Target, thymidylate kinase: MARGYFITFEGLDGSGKTTQLRLLAASLTAAGRNVVTLRQPGGTALGDRIRGILLDSRSEASLGPIAPATEMALMFADRAQAIAEIIEPALASGSIVLCDRYTDSSEAYQGGGRQLGSERILAMHAAACGNLQPDLTLLLLPSLEGSLRRARRRNQRHTRQQGTDENRFERESDEFYRRIYDKYEEIAAREPRRVHPIRDEAPIEEIHTHILEIVSTRLGAPTP

Starting design, a 63-residue minibinder: MRLFKFDHPFWTEDDIYDLFEMAEDLSDEEARRLFARIFGDLESFVSAFSGFMLWRYLRRRRR

Computed backbone of the complex, before any changes:
């Protein structure tokens, strides 16, 4: 059985990642491909518990402040379990894996946003993940101003709704999100063969068509 | 105000409301086709699409 293909989706919250991942999954399945989807943190029983700690807005009330290095370590603990339980078995069986967030998210959010720096994130990736890299990363990163506007709208929504369970990261400042955006730009520049930015501010279907074209080209490319 | 509860392994509440906003100007049929593709199982589709139609109806009345 030929090895599958590992695709990740990256970007700030509100960028449309989940919508585009689901559309791509539907199109690949309709074309006869075996597709496995997951999102990080989470996706395994252990990972779902870790996701609860990391994303629940009430975590710091019950647990105290979560140090940035602890946040990083928990993300990688979740990721290591997802690799062992889901990602690697799926790739070994020839499936296409579509993963909503991976190590680039940790580099952006913990490395950039929490200011831990890329070096520490990449060291954790080597140690916990064996340097398993996606074959392709679809980075939905239209504009900084648009990204900040979406973040502010989400914060306003939470203020009126009085709590969703998974909004701990979304209560951060504009500067936090600017650092994440800048880190994603750095990652894209550093790894242009793997990372494909999607800058479109177009309707959902146009972005999907663009993504499907990119993926179809990559799936047809010869293996080195 | 929370209009509905949507419990899904992939979708956060914020992601679903972001989808609603991106889909707001679609025709009923365009939105139905989009949601059917995104939410492949019947239960998720009915929940999300019903929520969208109610959410959009209420927003339009407030204008």
């Amino acid at each position: 059985m030929a090895r599958g293909y590992f695709i990740t989706f990256e970007g700030l919250d509100g960028s449309g990642k989940t919508t585009q991942l689901r559309l791509l999954a539907a199109s690949l399945t309709a074309a006869g491909r075996n597709v496995v989807t997951l999102r990080q943190p989470g996706g395994t029983a252990l990972g779902d518990r870790i996701r609860g700690i990391l994303l629940d807005s009430r975590s710091e009330a019950s647990l105290g402040p979560i140090a940035p290095a602890t946040e990083m370590a928990l993300m990688f603990a979740d990721r290591a379990q997802a690799i062992a339980e889901i990602i690697e078995p799926a790739l070994a069986s020839g499936s296409i894996v579509l993963c909503d967030r991976y190590t680039d998210s940790s580099e952006a959010y913990q490395g950039g946003g929490r200011q831990l720096g890329s070096e520490r994130i990449l060291a954790m990736h080597a140690a916990a993940c064996g340097n398993l890299q996606p074959d392709l990363t679809l980075l939905l990163l239209p504009s900084l101003e648009g990204s900040l506007r979406r973040a502010r709208r989400r914060n306003q929504r939470h203020t009126r709704q009085q709590g969703t369970d998974e909004n701990r990261f979304e209560r951060e400042s504009d500067e936090f999100y600017r650092r994440i955006y800048d880190k994603y730009e750095e990652i894209a520049a550093r790894e242009p063969r793997r990372v494909h930015p999607i800058r479109d501010e177009a309707p959902i279907e146009e972005i999907h068509t663009h993504i499907l074209e990119i993926v179809s080209t990559r799936l047809g490319a010869p293996t080195p | 105000m929370r209009l509905f509860k949507f419990d899904h392994p992939f979708w956060t509440e914020d992601d679903i409301y972001d989808l609603f906003e991106m889909a707001e100007d679609l025709s009923d049929e365009e939105a139905r086709r989009l949601f059917a593709r995104i939410f492949g199982d019947l239960e998720s589709f009915v929940s999300a699409f019903s929520g969208f139609m109610l959410w959009r109806y209420l927003r339009r009345r407030r204008r």

The site centres on the target's glycine-rich loop around G14 and the helix that follows it, flanked by a strand bearing R39, an arginine-rich helix (R153, R154, R157) and a helix bearing I204. The binder meets it with a loop (P9 to W11), an acidic first helix and part of its second helix. All structures and binding changes described here come from a computational model of the interface, and none is measured.

The first mutant swaps M to Q at position 22, L to F at 34 and I to T at 38, and is far less likely to bind, by the model. The original side chains form a hydrophobic patch against target L23 and I204. Making it more polar while enlarging position 34 may spoil the fit, but the mutant cannot be placed reliably.

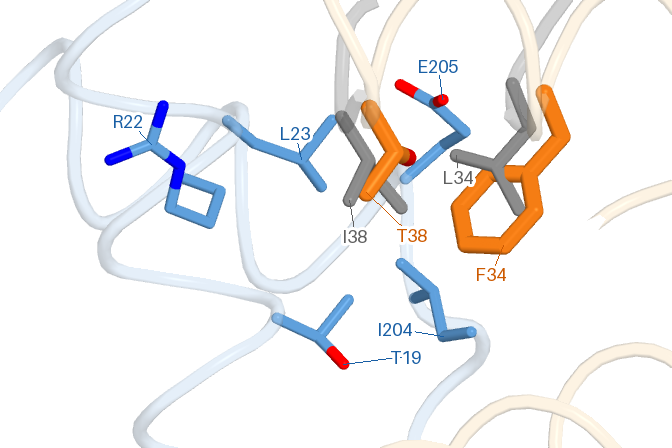
L to F at 34 and I to T at 38 near target R22, L23 and I204, with old side chains gray, new ones orange and target residues blue. Throughout, dashed lines are the polar contacts of just the one model drawn; a bond that most other predictions lack is treated as absent in the text.

With H to D at position 8 and D to E at 15, the modelled interaction is essentially unchanged. Position 8 makes no lasting contact either way. Binder E15 keeps the hydrogen bond to target T18, but gives up the salt bridge to R154 and lies near the like-charged D100.

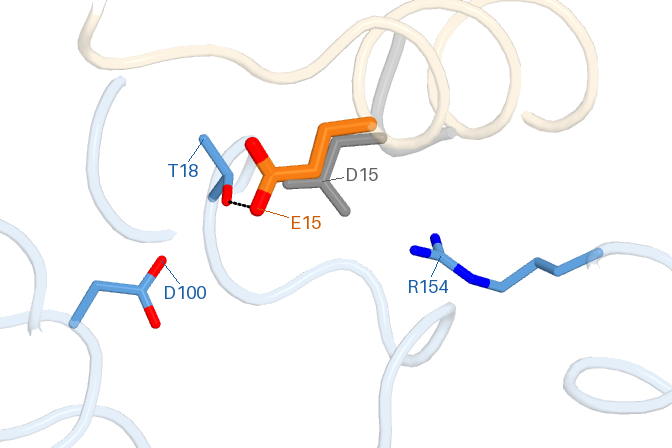
D to E at 15, with target T18, D100 and R154.

Swapping W to F at position 11 and D to T at 18 gives what is expected to be a stronger binder. The smaller ring still rests on target T18 and R22, while the threonine trades salt bridges with target R154 and R157 for packing against G14. A compact side chain may suit that loop, though neither swap is tested alone. This mutant becomes the best design so far.

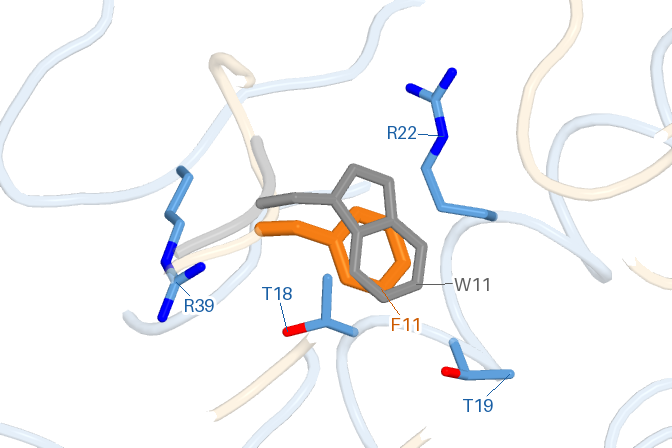
W to F at 11, with target T18, T19 and R22.

F to M at position 10 with M to E at 22 leaves predicted binding about level. The flexible methionine covers much the same surface as the ring (target L21 and T37 to R39), adding R22 but losing D100 and a backbone hydrogen bond to R39. Binder E22 still lies against target I204. Neither swap is kept.

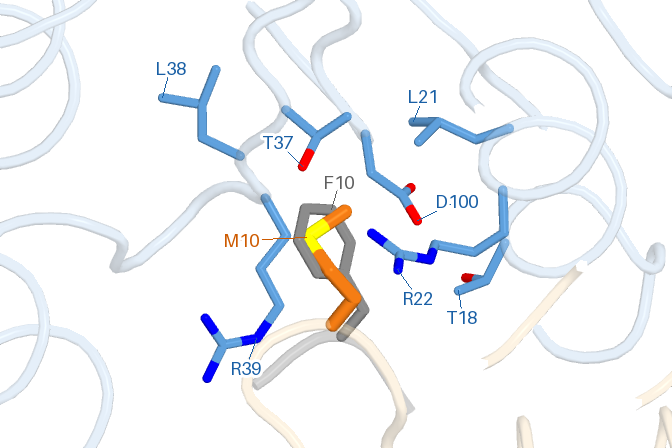
F to M at 10, with target L21, R22 and T37 to R39.

The next mutant combines F to W at position 10, E to Q at 13, M to I at 22 and L to I at 34, and the modelled interaction gets weaker. The tryptophan retains most contacts, but position 13 loses its hydrogen bond to target Q161, position 22 leaves G16 and position 34 leaves L23. These losses may add up.

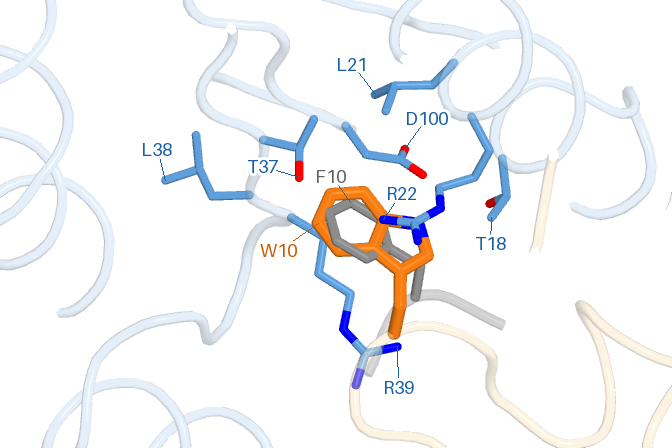
F to W at 10, with target L21, R22 and T37 to R39.

R to K at position 2, F to M at 10, T to D at 18 and S to A at 47 make the design about as likely to bind as before, by the model. Binder D18 recovers its salt bridges with target R154 and R157, while position 2 loses one with D165. Restoring those arginine pairings brings no net gain here, and the swaps are dropped.

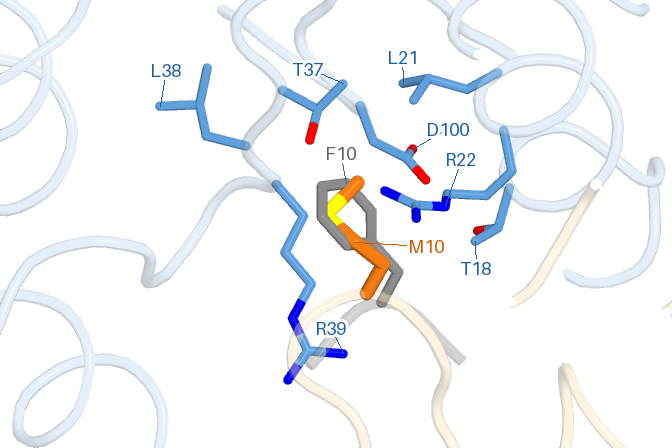
F to M at 10, with target L21, T37, R39 and D100.

A mutant with F to Y at position 10, F to T at 11, T to D at 12 and L to M at 19 is expected to be a much weaker binder. The binder shifts, and positions 10 and 11 both lose their hold on the target. New packing of binder M19 on target T19 evidently does not compensate, suggesting that the hydrophobic loop pair acts as an anchor.

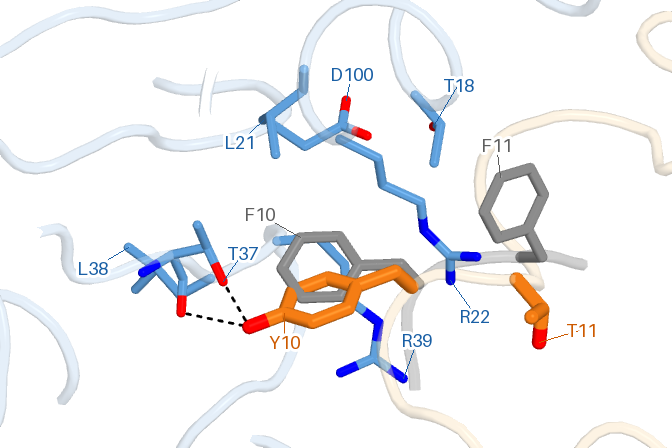
F to Y at 10 and F to T at 11, with target T18, L21, R22 and R39.

The modelled interaction gets stronger with L to F at position 3, F to M at 10, D to E at 15 and I to L at 16. Positions 3 and 16 stay off the target, and M10 packs as in earlier mutants. Binder E15 now reaches a hydrogen bond with the backbone of target G14 and a salt bridge with K17. Such loops typically cradle phosphate, so a carboxylate is a plausible fit, although the same swap brought no gain in the second mutant. All four swaps are carried forward.

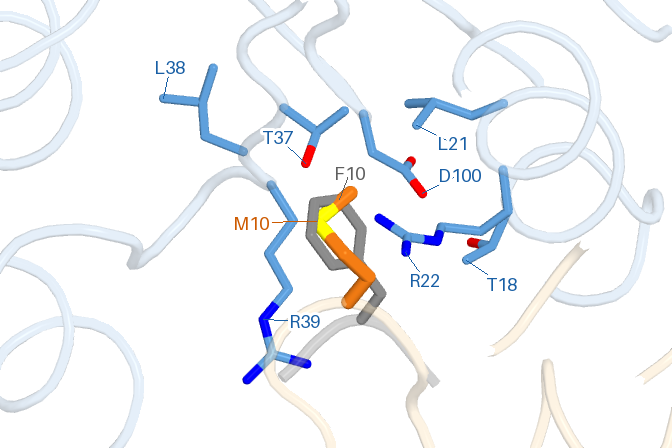
F to M at 10, with target L21, R22, L38 and R39.

Predicted binding hardly moves with R to K at position 2, T to S at 12, E to D at 15 and E to D at 29. The shorter D15 gives up target G14 and K17 but pairs with R39 and hydrogen-bonds to T18, which may offset the loss. The other positions make little or no contact. The best design so far stands.

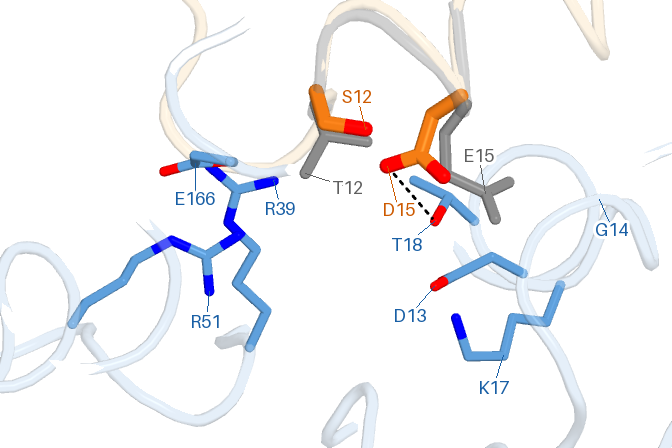
E to D at 15 and T to S at 12, with target G14, K17, T18 and R39.

E to L at position 13, D to N at 14, E to K at 15 and Y to H at 17 together leave the design far less likely to bind, by the model. No dependable placement emerges. The swaps remove the acids that paired with target R157 and K17 and add a positive charge, so an electrostatic mismatch is a likely cause.

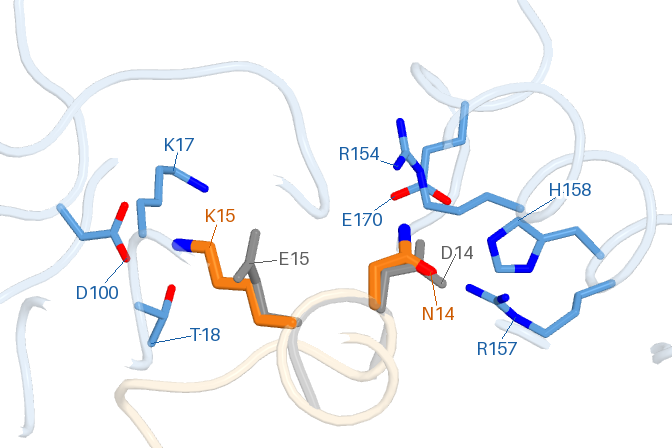
E to K at 15 and D to N at 14, laid onto the earlier design's pose, with target K17, R154 and R157.

With F to W at position 11, E to G at 15, T to D at 18 and V to T at 46, the modelled interaction gets much weaker. Binder W11 adds contact and D18 keeps its hold on target G14, but G15 loses everything the glutamate provided. Glycine may also destabilize the binder's helix.

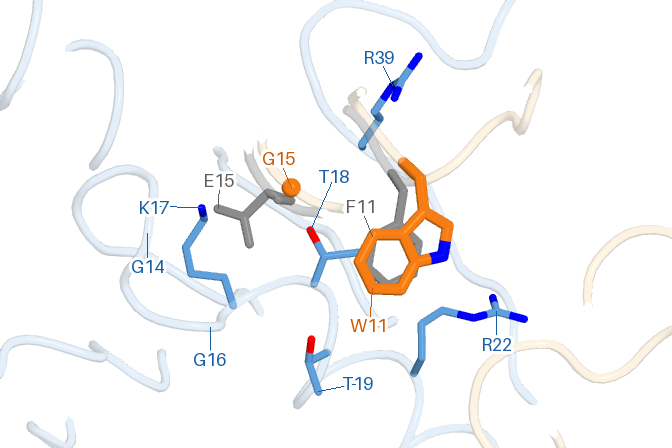
F to W at 11 and E to G at 15, with target G14, K17, T18 and R22.

H to D at position 8, T to D at 12 and A to S at 36 make the design more likely to bind, by the model. Binder D8 forms a salt bridge with target R22, while D12 only grazes R51 and S36 stays clear of the target. The bridge is a plausible contributor, but it did not form when the second mutant carried D8, so context seems to matter. This is now the best design so far, and its E15 hydrogen-bonds along the target backbone from G14 to T18.

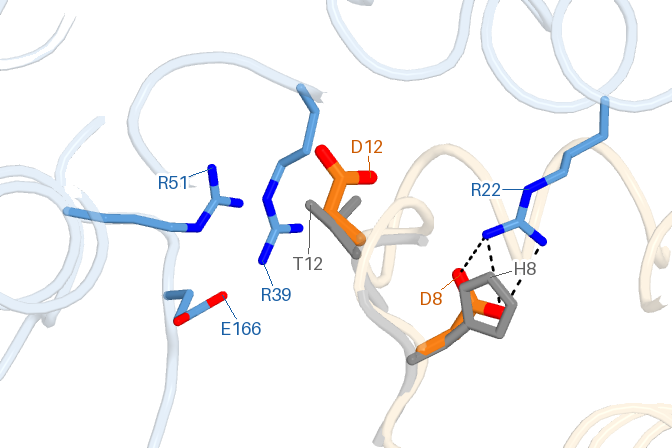
H to D at 8 and T to D at 12, with target R22, R39 and R51.

Swapping F to W at position 11, E to R at 15, T to V at 18 and E to A at 21 is expected to give a far weaker binder. Binder R15 pairs with target D100 but sits among the positive K17, R39 and R101, and the hydrogen bonds to the loop backbone disappear. Position 21 also loses its salt bridge with target R153.

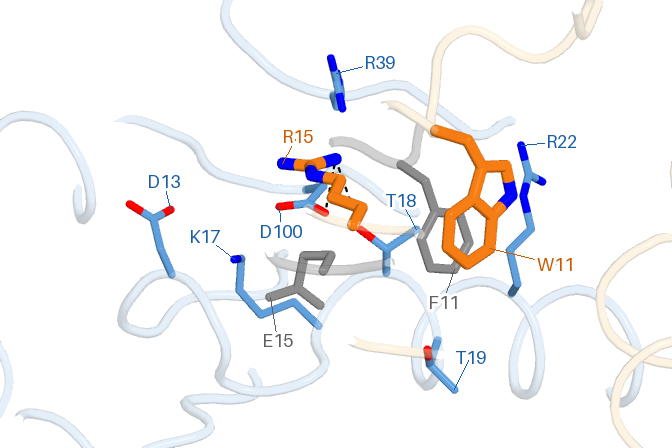
E to R at 15 and F to W at 11, with target K17, R22, R39 and D100.

M to W at position 10 with E to D at 15 weakens the modelled interaction sharply. The tryptophan loses target L21, and the aspartate turns from the loop backbone and K17 to R39. Since D15 was tolerated earlier, the bulky ring may be responsible, or the shorter acid may cost more now that E15 is more fully engaged.

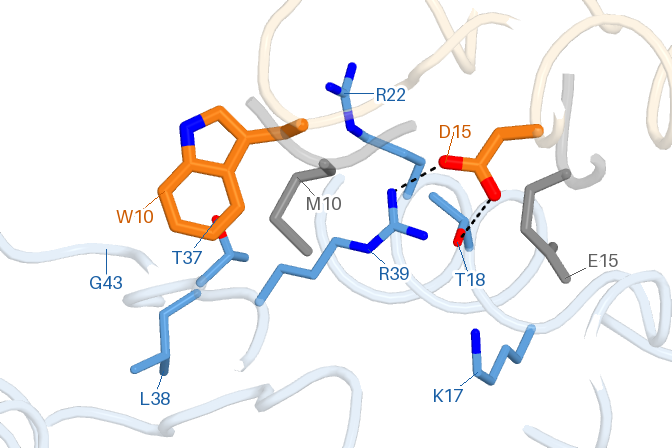
M to W at 10 and E to D at 15, with target K17, T18, R22 and R39.

A mutant carrying M to H at position 10, D to E at 12, D to N at 14 and T to L at 18 is much less likely to bind, by the model. Binder H10 keeps only target R39, N14 loses the salt bridges to R154 and R157, and L18 cannot hydrogen-bond through its side chain to G14. New bridges from binder E12 to target K17 and R101 apparently fall short of compensating.

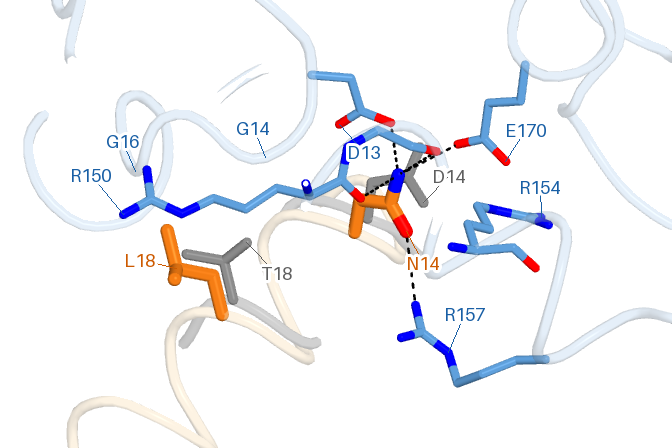
D to N at 14 and T to L at 18, with target G14, R150, R154 and R157.

The modelled interaction gets weaker with M to F at position 10, F to W at 11, T to D at 18 and M to R at 22. The larger rings touch more of the target, but binder R22 lies near the like-charged target R150. The hydrogen bond from position 18 to target G14 and the salt bridge from position 8 also vanish, which may outweigh the extra packing.

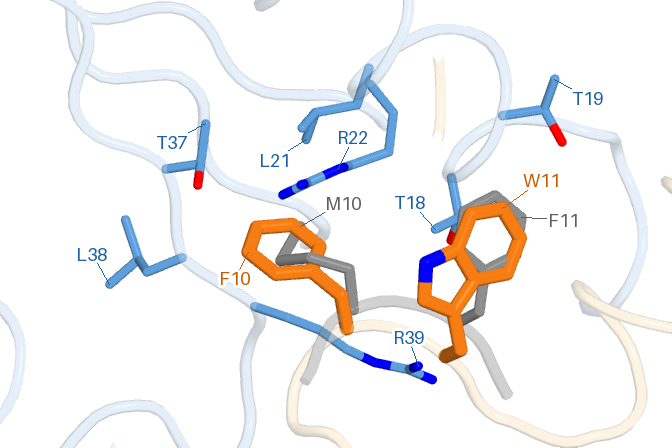
M to F at 10 and F to W at 11, with target T18, L21, R22 and R39.

E to D at position 13, L to N at 19 and R to I at 37 yield what is expected to be a much weaker binder, with no reliable placement. Binder R37 had lain against target L23 and paired with E205, a charge pairing isoleucine cannot make. L19 has little target contact, so a polar replacement might instead disturb the binder's own fold.

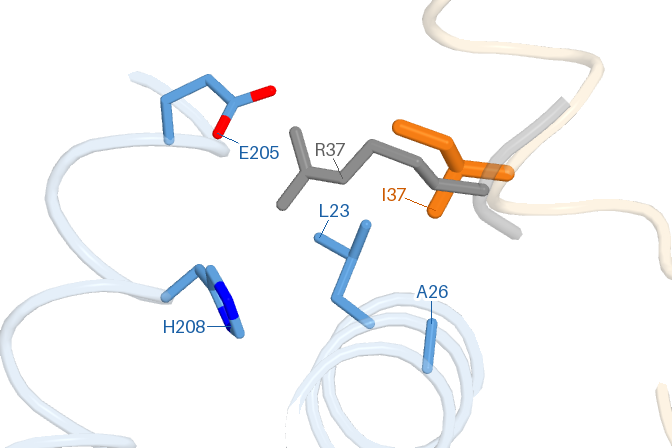
R to I at 37, with target L23, A26, E205 and H208.

With E to D at position 15, L to G at 16, T to D at 18 and L to P at 42, the design is far less likely to bind, by the model. Positions 15 and 18 leave the target's glycine-rich loop for its arginines. Positions 16 and 42 make no target contact, but glycine and proline could each weaken the helix they sit in.

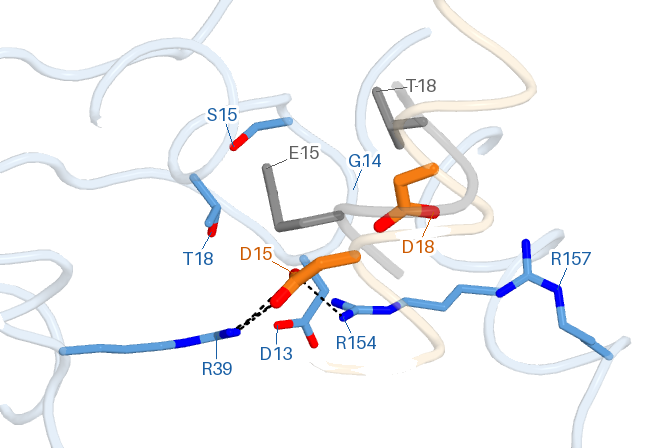
E to D at 15 and T to D at 18, with target G14, R39, R154 and R157.

The best design overall combines the swaps of the third, eighth and twelfth mutants. It has a confidently predicted interface and is expected to be a far stronger binder than the start.

Final design: MRFFKFDDPMFDEDELYTLFEMAEDLSDEEARRLFSRIFGDLESFVSAFSGFMLWRYLRRRRR

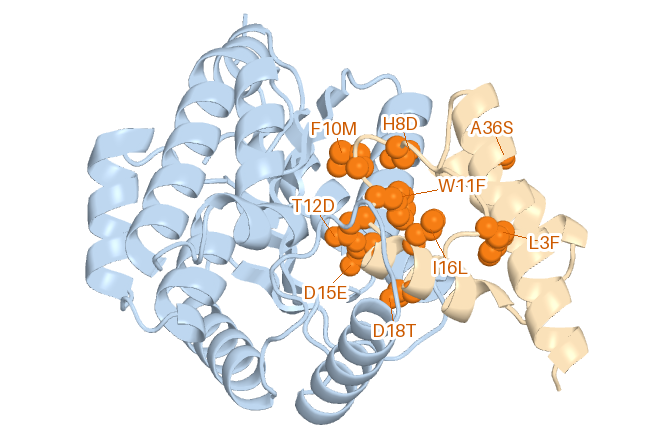
The final complex, with the target pale blue, the binder pale orange and side chains that differ from the start as orange spheres.

For this target, the predictions favor acids facing its positive residues: glutamate at binder position 15 for the loop backbone and K17, aspartate at 14 for R154 and R157, glutamate at 21 for R153, and aspartate at 8 for R22. They favor a small hydrogen-bonding threonine at 18 beside target G14, and a hydrophobic anchor of methionine or phenylalanine at 10 with phenylalanine at 11. Binder M22, L34 and I38 cover target I204 and L23, with binder R37 pairing with target E205.

Because every mutant carries several swaps, these preferences are inferences. The predictions argue against positive charge at 15 or 22, loss of the acid at 14, tryptophan at 10, polar replacements in the anchor, and glycine or proline within the binder's helices.